User: What chemical problem does a binder face on this nuclear transport factor 2 family protein from an unclassified Flavobacterium?

The target is: MNIKNKQLIKDVFTQVVESTVVDEKIIADFFHPKYQQNVDGVQLDYSGFIQHMKAQKGIISNITVNFRNIVAEDELVFTNHDVIVTKNDGTIIKIHVLGEFRIAEGKIISCDELTRLEQGAPEDHNIGSMTE

The starting nanobody is: QVQLQESGGGLVQAGGSLRLSCAASGRTFDTGTMGWFRQAPGKEREFVAAVFLIDGDAYYADSVKGRFTISRDNAKNTVFLQMNSLKPEDTAVYYCAGAPPIFISLREGYFDYWGKGTQVTVSS

This is the structural model for those sequences.
């Protein structure tokens, strides 16, 4: 169960979060219809999550997720990960996230996240100076 | 680019009401977040209220719950803050802010667009 649940969360990040399109069939394979999300105290249900992802994917060109740690016990998976977002205008945003995921019936039924926005885009300062 | 312009600030006695407006020019915000922050002299800027444009859900700081109401007019790209039962501690510069729909957090750092602010002064 723990190995399967950790792999489910890794696959969700690859196939849903890092995807450049919102594929509702793939999302339905991973997310329970009763899904509830809490990010820094803001709550969304399944339909709100879908709407948010559609809006998000319209203004970003890339998302990359890097796990620092991922652990599982029973129906819970905890992540410590970084999210790097590139907007369509070239802006880069870096977020550090601690996440709690609950799995029911082989699908994610809840997510509770705390985030910290990192200051300063990951740009090489010498490269920028040399090209300007 | 998006430009935000606040209006409706002023001087009011404690217990009174004010309505702030924030007009967005340029692009229409139809899927992000619009909100209000405030900064009293010598204090850090703090969250007041926000509305998610995709579904209209509103969120409030504990200090203003029950007294302030955020609303929007989609046709005019305008967000309002109705402030009732005002107290001297509500005295601050009020800033309208906007966030694109990248993240749903209401922390100040996620807001990319800021107005110049409007002064609200509540006298005893």
């Amino acid at each position: 169960m723990n190995i399967k649940n950790k792999q489910l969360i890794k696959d969700v990040f690859t196939q849903v979060v890092e995807s450049t399109v919102v594929d509702e069939k793939i999302i339905a394979d991973f997310f329970h219809p009763k899904y509830q999300q809490n990010v820094d105290g803001v709550q969304l249900d399944y339909s709100g999550f879908i709407q948010h992802m559609k809006a998000q994917k319209g203004i970003i060109s890339n998302i990359t997720v890097n796990f620092r740690n991922i652990v599982a016990e029973d129906e819970l998976v905890f992540t410590n990960h970084d999210v790097i977002v590139t907007k369509n205008d070239g802006t880069i945003i870096k977020i550090h996230v601690l996440g709690e995921f609950r799995i029911a019936e082989g699908k994610i039924i809840s997510c509770d996240e705390l985030t910290r926005l990192e200051q300063g885009a990951p740009e090489d300062h010498n490269i920028g100076s040399m090209t300007e | 680019q998006v430009q935000l312009q606040e209006s409706g600030g002023g001087l009011v006695q404690a217990g009174g009401s004010l309505r702030l407006s924030c007009a967005a020019s340029g692009r229409t915000f139809d899927t992000g977040t619009m909100g209000w922050f405030r900064q009293a002299p010598g204090k850090e800027r703090e969250f007041v209220a926000a509305v998610f444009l995709i579904d209209g859900d509103a969120y409030y700081a504990d200090s203003v719950k029950g007294r302030f109401t955020i609303s929007r007019d989609n046709a005019k790209n305008t967000v309002f803050l109705q402030m009732n039962s005002l107290k001297p501690e509500d005295t601050a510069v009020y800033y309208c802010a906007g966030a694109p729909p990248i993240f749903i957090s209401l922390r100040e750092g996620y807001f990319d667009y800021w107005g110049k602010g409007t002064q609200v002064t509540v006298s005893s």

Model: It has to cover hydrophobic patches, including target Val42, Ile59 and Ile95, while satisfying charged neighbours such as Asp40 and Lys87. The starting nanobody does this mostly through its CDR3 loop. All structures and outcomes here come from computational prediction, with no binding measured. Numbering runs sequentially along each chain, without an antibody scheme.

User: Could the binder mutations Ile102Pro and Arg107Gly boost binding?

Model: No, they likely reduce it greatly, and no reliable pose emerges. Binder Ile102 hydrogen-bonds through its backbone to target Gln56, and binder Arg107 forms a salt bridge with target Asp40. Proline constrains the backbone and glycine removes the charge, so either could be responsible.

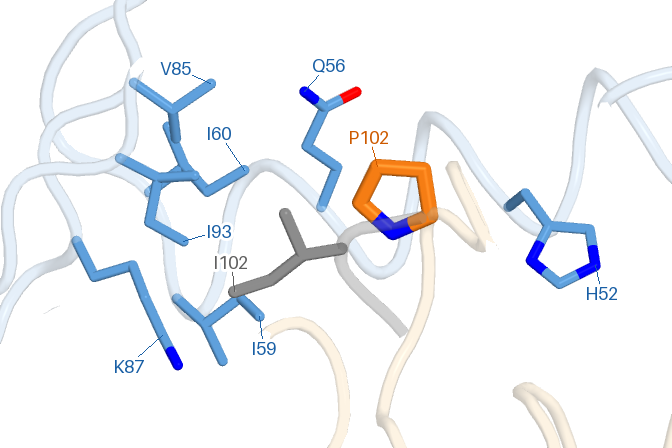
Ile102Pro is shown with the old side chain gray, the new one orange, and target residues including Gln56, Ile59 and Ile60 blue. These views use one predicted model apiece and draw its polar contacts as dashes; some don't hold up in repeat predictions, and the text doesn't count them.

User: Does the candidate with Pro101Glu and Ile102Phe lose affinity?

Model: Yes, predicted affinity falls sharply. The original pair rests against target Ala55, Ile59 and Ile60. A charge beside that nonpolar patch, a looser loop or a bulkier ring might spoil the fit, but the new pose is too uncertain to tell.

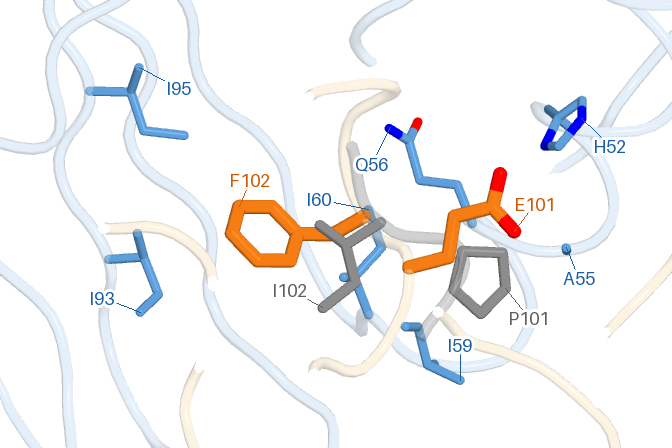
Pro101Glu and Ile102Phe appear near target Ala55, Gln56, Ile59 and Ile60.

User: Do Tyr59Trp and Tyr110Arg disrupt association?

Model: Yes, modelled association is severely disrupted, leaving no dependable placement. In CDR2, Tyr59 touches target Val42 and hydrogen-bonds to the Gln43 backbone. Binder Tyr110 bonds to target Thr115 and lies against Leu117. Each tyrosine combines packing with a polar bond, which its replacement may not reproduce.

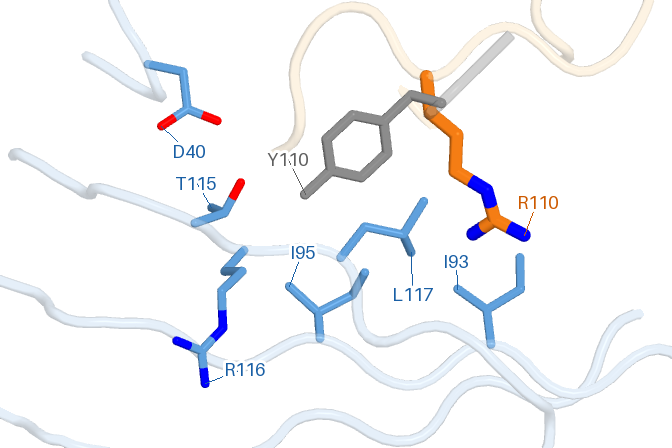
Tyr110Arg is overlaid on the earlier pose beside target Thr115, Arg116 and Leu117.

User: With Ile54Leu and Pro101Ser, does the nanobody bind less or more avidly?

Model: Far less avidly, by prediction, so the start remains the current lead. Binder Ile54 contacts target Gln51, while binder Pro101 covers target Ala55 and Ile59. Losing proline's rigid, nonpolar ring is a plausible cause, though neither mutation is isolated and the new contacts are unresolved.

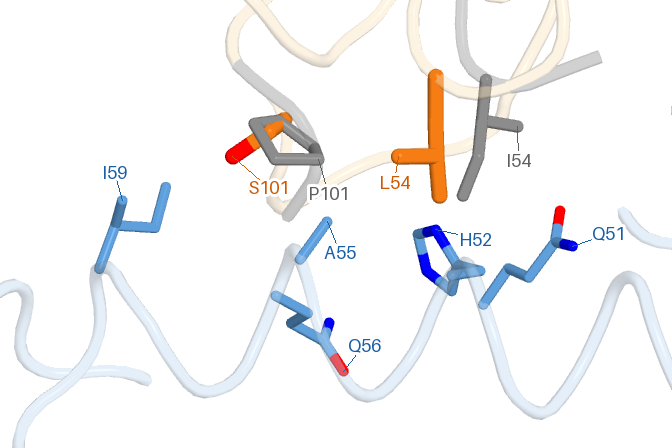
Ile54Leu and Pro101Ser are drawn with target Gln51, Ala55 and Ile59.

User: Could Pro100Met with Phe103Leu strengthen binding?

Model: No, binding likely stays level, and neither is kept. Methionine rests on target Ile59, which the proline only grazes. Leucine gives up the phenylalanine's contacts with target Val85, Ile93 and Ile95 for one with Thr115. These CDR3 positions may tolerate such swaps, or a gain may offset a loss.

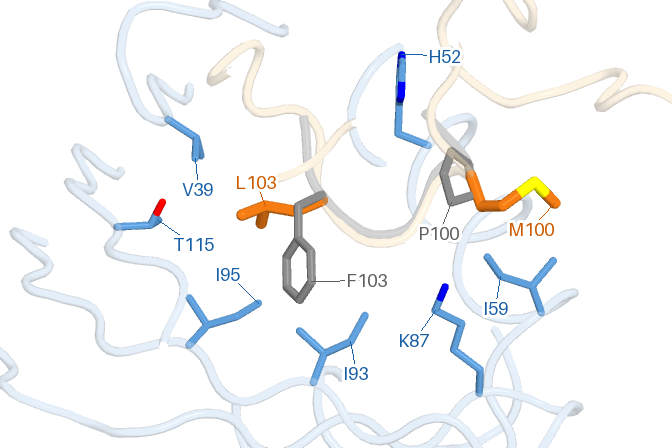
Pro100Met and Phe103Leu sit among target Ile59, Ile93, Ile95 and Thr115.

User: Does the candidate carrying Ile54Val and Asp112Leu lose affinity?

Model: No, it gains predicted affinity and becomes the current lead. Valine keeps the contact with target Gln51 and adds His52. In CDR3, leucine trades a salt bridge to target Lys87 for packing against target Asp124. The pose shifts, bringing binder Phe52 against target His52 and letting binder Asp55 hydrogen-bond to it, while binder Phe103 leaves target Val85. Closer CDR2 engagement may explain the gain, but neither mutation can be credited alone.

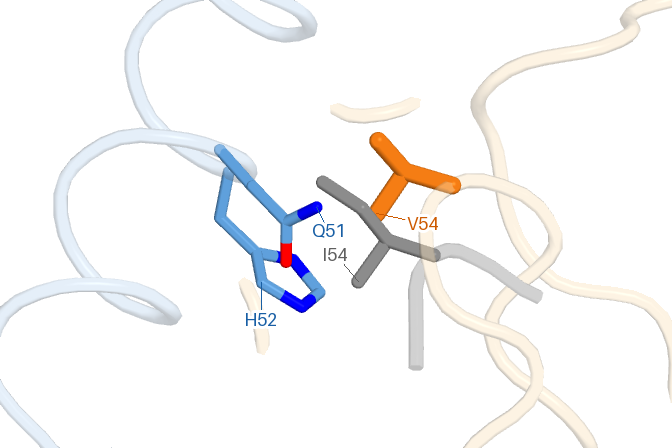
Ile54Val is shown beside target Gln51 and His52.

User: Do Leu106Arg and Leu112Gln disrupt this lead's association with the target?

Model: Yes, the prediction shows heavy disruption and no trustworthy pose. In the current lead, Leu106 lies on target Val42 and Leu112 on target Asp124. Both replacements are polar, and arginine's charge may be especially awkward against valine.

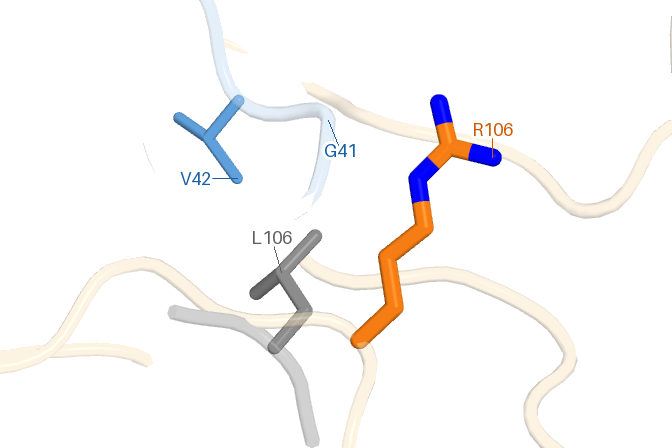
Leu106Arg is placed on the earlier pose near target Gly41 and Val42.

User: Is binding weaker or stronger with Arg107His and Tyr110Ser?

Model: It is computed to be much weaker, with no settled pose. Histidine is shorter than arginine and mostly neutral, so it probably cannot keep the salt bridge to target Asp40. Serine retains a hydroxyl but lacks the ring that covers target Ile95 and Leu117 and gives the reach to Thr115.

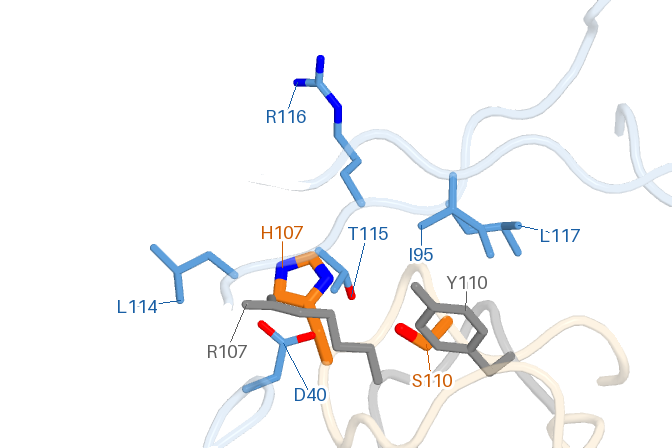
Arg107His and Tyr110Ser appear with target Asp40, Ile95, Thr115 and Leu117.

User: Could Pro100Asp boost binding?

Model: Yes, it likely does, and it joins the current lead. Proline only brushes target Ile59 and Lys87, whereas aspartate forms a salt bridge with Lys87. Binder Leu112 also picks up target Ala121. The benefit plausibly comes from giving the lysine an acidic partner again after the loss of binder Asp112.

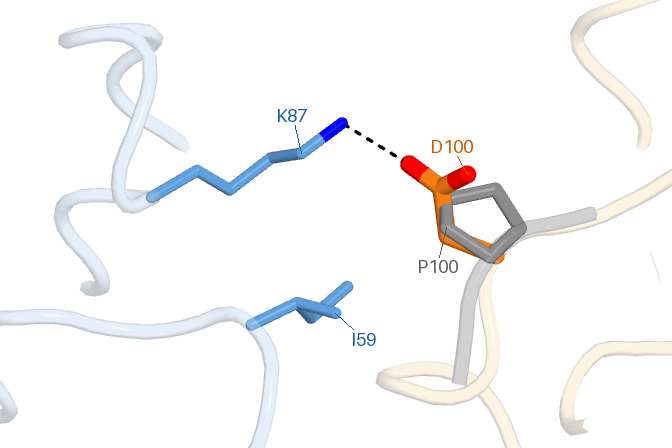
Pro100Asp is drawn next to target Ile59 and Lys87.

User: Does adding Ser105Lys and Tyr110Asn cost affinity?

Model: Yes, a large loss is predicted, and the binder cannot be placed reliably. Binder Ser105 hydrogen-bonds to target Asp40, and lysine may be too long for that spot despite its complementary charge. Asparagine, meanwhile, lacks the ring that binder Tyr110 lays on target Leu117.

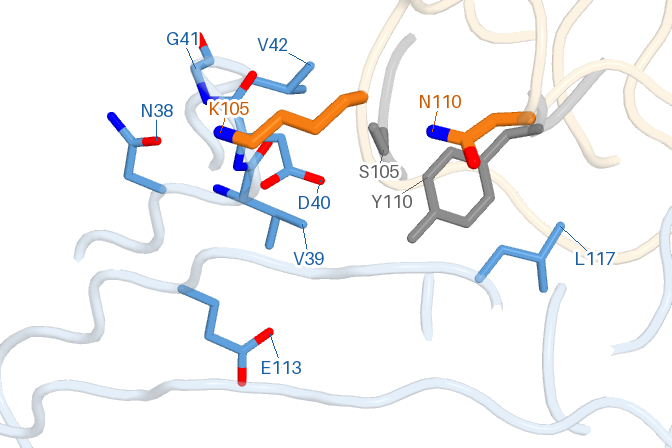
Ser105Lys and Tyr110Asn are overlaid on the earlier pose with target Asp40, Val42 and Leu117.

User: Does Asp57Ser disrupt association?

Model: No, modelled association is about the same, and the current lead stands. Neither side chain at this CDR2 position makes a lasting target contact. Binder Asp55 loses its hydrogen bond to target His52, suggesting that bond is dispensable.

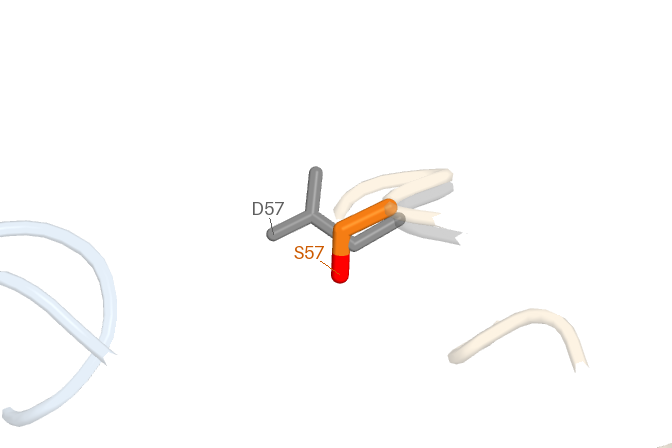
Asp57Ser is shown with no target residue near enough to draw.

User: Does the candidate with Phe29Ser and Thr31Ile bind less or more avidly?

Model: More avidly, by prediction, and both CDR1 mutations are carried forward. Their own contacts do not explain it: position 29 goes from no steady contact to grazing target Ile59, and position 31 loses target Ala55. Nearby, however, binder Arg27 gains a salt bridge to target Asp89, and binder Asp30 gains one to target Lys87. The loop may rearrange so that these pairs outweigh a few lost packing contacts and the approach of binder Asp30 to the like-charged target Asp89.

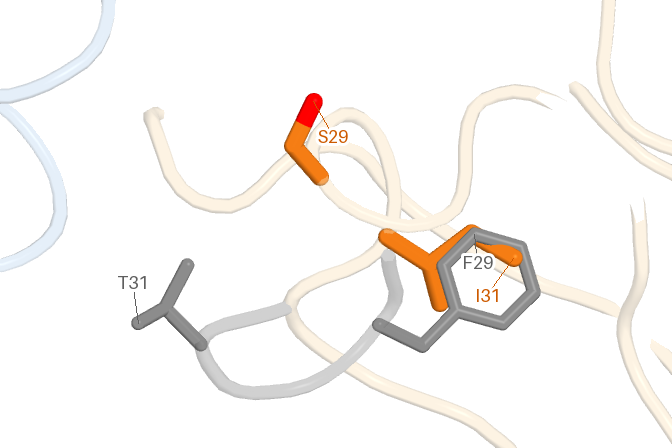
Phe29Ser and Thr31Ile appear with the old binder laid onto the new pose and no target residue within drawing range.

User: Is affinity lost with Val54Leu and Tyr110Asn?

Model: Yes, expected affinity drops steeply. Leucine keeps target Gln51 and His52 and adds Ala55. Asparagine still bonds to target Thr115 but loses both the packing and the backbone hydrogen bond at Leu117. The salt bridge from binder Arg107 to target Asp40 also disappears. The missing tyrosine seems the likelier cause, although leucine at 54 is not cleared.

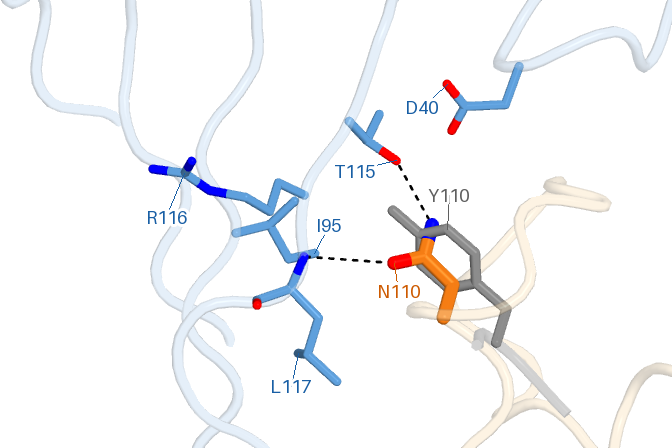
Tyr110Asn is shown with target Asp40, Thr115 and Leu117.

User: Could Arg27Lys improve binding?

Model: No, binding likely stays level, so arginine is retained. Lysine makes the same salt bridge from CDR1 to target Asp89, suggesting that either positive side chain serves.

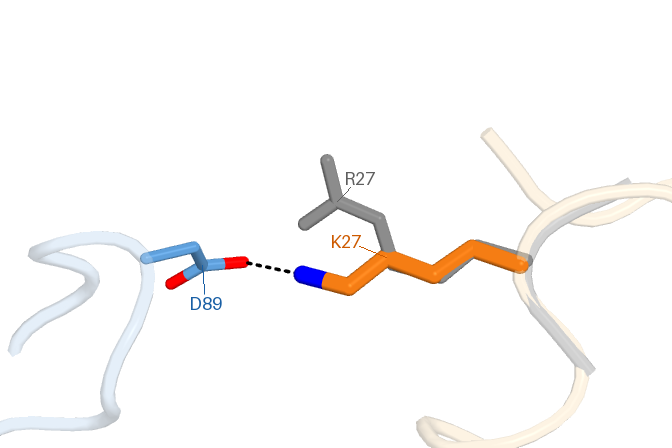
Arg27Lys is drawn beside target Asp89.

User: Does the Leu106Tyr candidate lose affinity?

Model: Yes, predicted affinity declines. Tyrosine touches target Val42 just as leucine does, and some packing is even gained elsewhere, so the contacts leave the result unexplained. This CDR3 position may prefer a smaller, wholly nonpolar side chain.

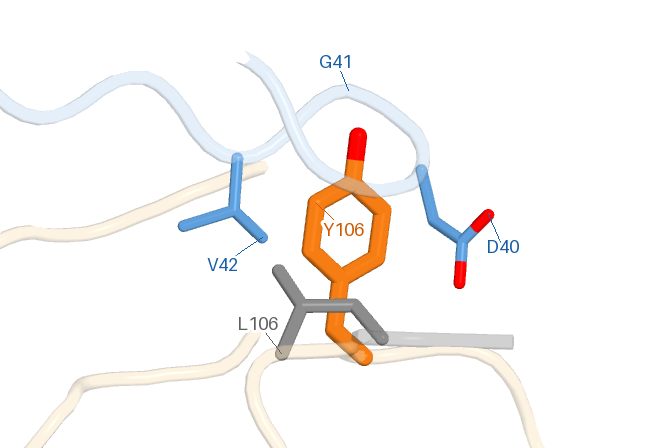
Leu106Tyr appears alongside target Asp40, Gly41 and Val42.

User: Do Ile102Phe and Tyr110Asp disrupt association?

Model: Yes, computed association is badly disrupted. Phenylalanine keeps the backbone bond to target Gln56 and the contact with Ile60, but exchanges Ile59 and Lys87 for Val85 and Ile95. Aspartate loses the tyrosine's hydrogen bonds and hardly reaches target Leu117. Although binder Pro101 gains contacts, binder Ile104 leaves target Val39, and binder Ser105 loses its bond to target Asp40. Either mutation may unseat part of CDR3.

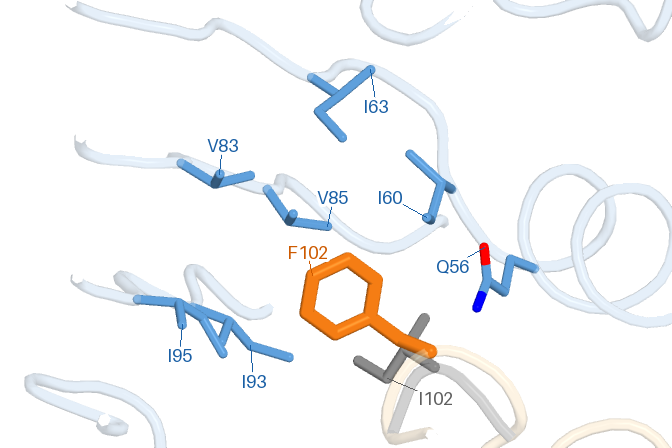
Ile102Phe is shown among target Gln56, Ile60, Val85 and Ile95.

User: Which design is best overall?

Model: The one combining Phe29Ser, Thr31Ile, Ile54Val, Pro100Asp and Asp112Leu. It is predicted to bind far better than the start, with a confidently modelled interface.

Its sequence is: QVQLQESGGGLVQAGGSLRLSCAASGRTSDIGTMGWFRQAPGKEREFVAAVFLVDGDAYYADSVKGRFTISRDNAKNTVFLQMNSLKPEDTAVYYCAGADPIFISLREGYFLYWGKGTQVTVSS

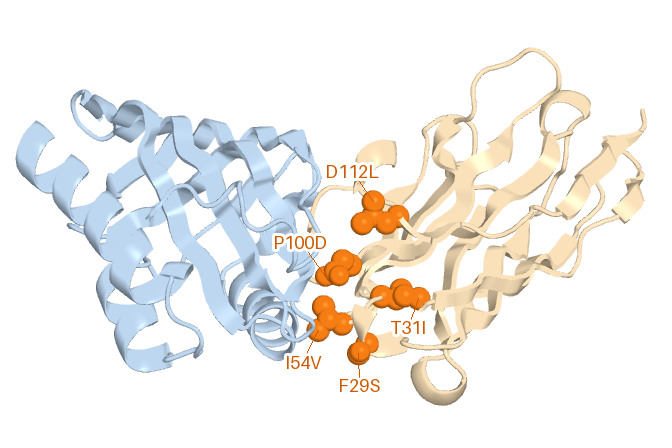
The whole final complex shows the target in pale blue, the binder in pale orange, and side chains that differ from the start as orange spheres.

User: What does this target want from a binder?

Model: The predictions favor a hydrophobic CDR3 core edged with matched charges. Binder Pro101 and Ile102 cover target Ile59, binder Phe103 meets target Ile93 and Ile95, and binder Ile104 and Leu106 share target Val42. Target Asp40 is served by a small hydrogen-bonding side chain at binder 105 and a long positive one at 107. Binder Tyr110 supplies both ring packing and hydrogen bonds along target Thr115 and Leu117.

Around that core, the favored design has acids at binder 30 and 100 for target Lys87, and arginine or lysine at 27 for target Asp89. In CDR2, Phe52 and Val54 rest against target His52, while Tyr59 holds target Val42 and Gln43.

The predictions argue against tyrosine at binder 106. They also discourage polar residues at binder 101, a positive charge at 105 or 106, and replacing Ile102, Arg107 or Tyr110, though those warnings all rest on paired mutations.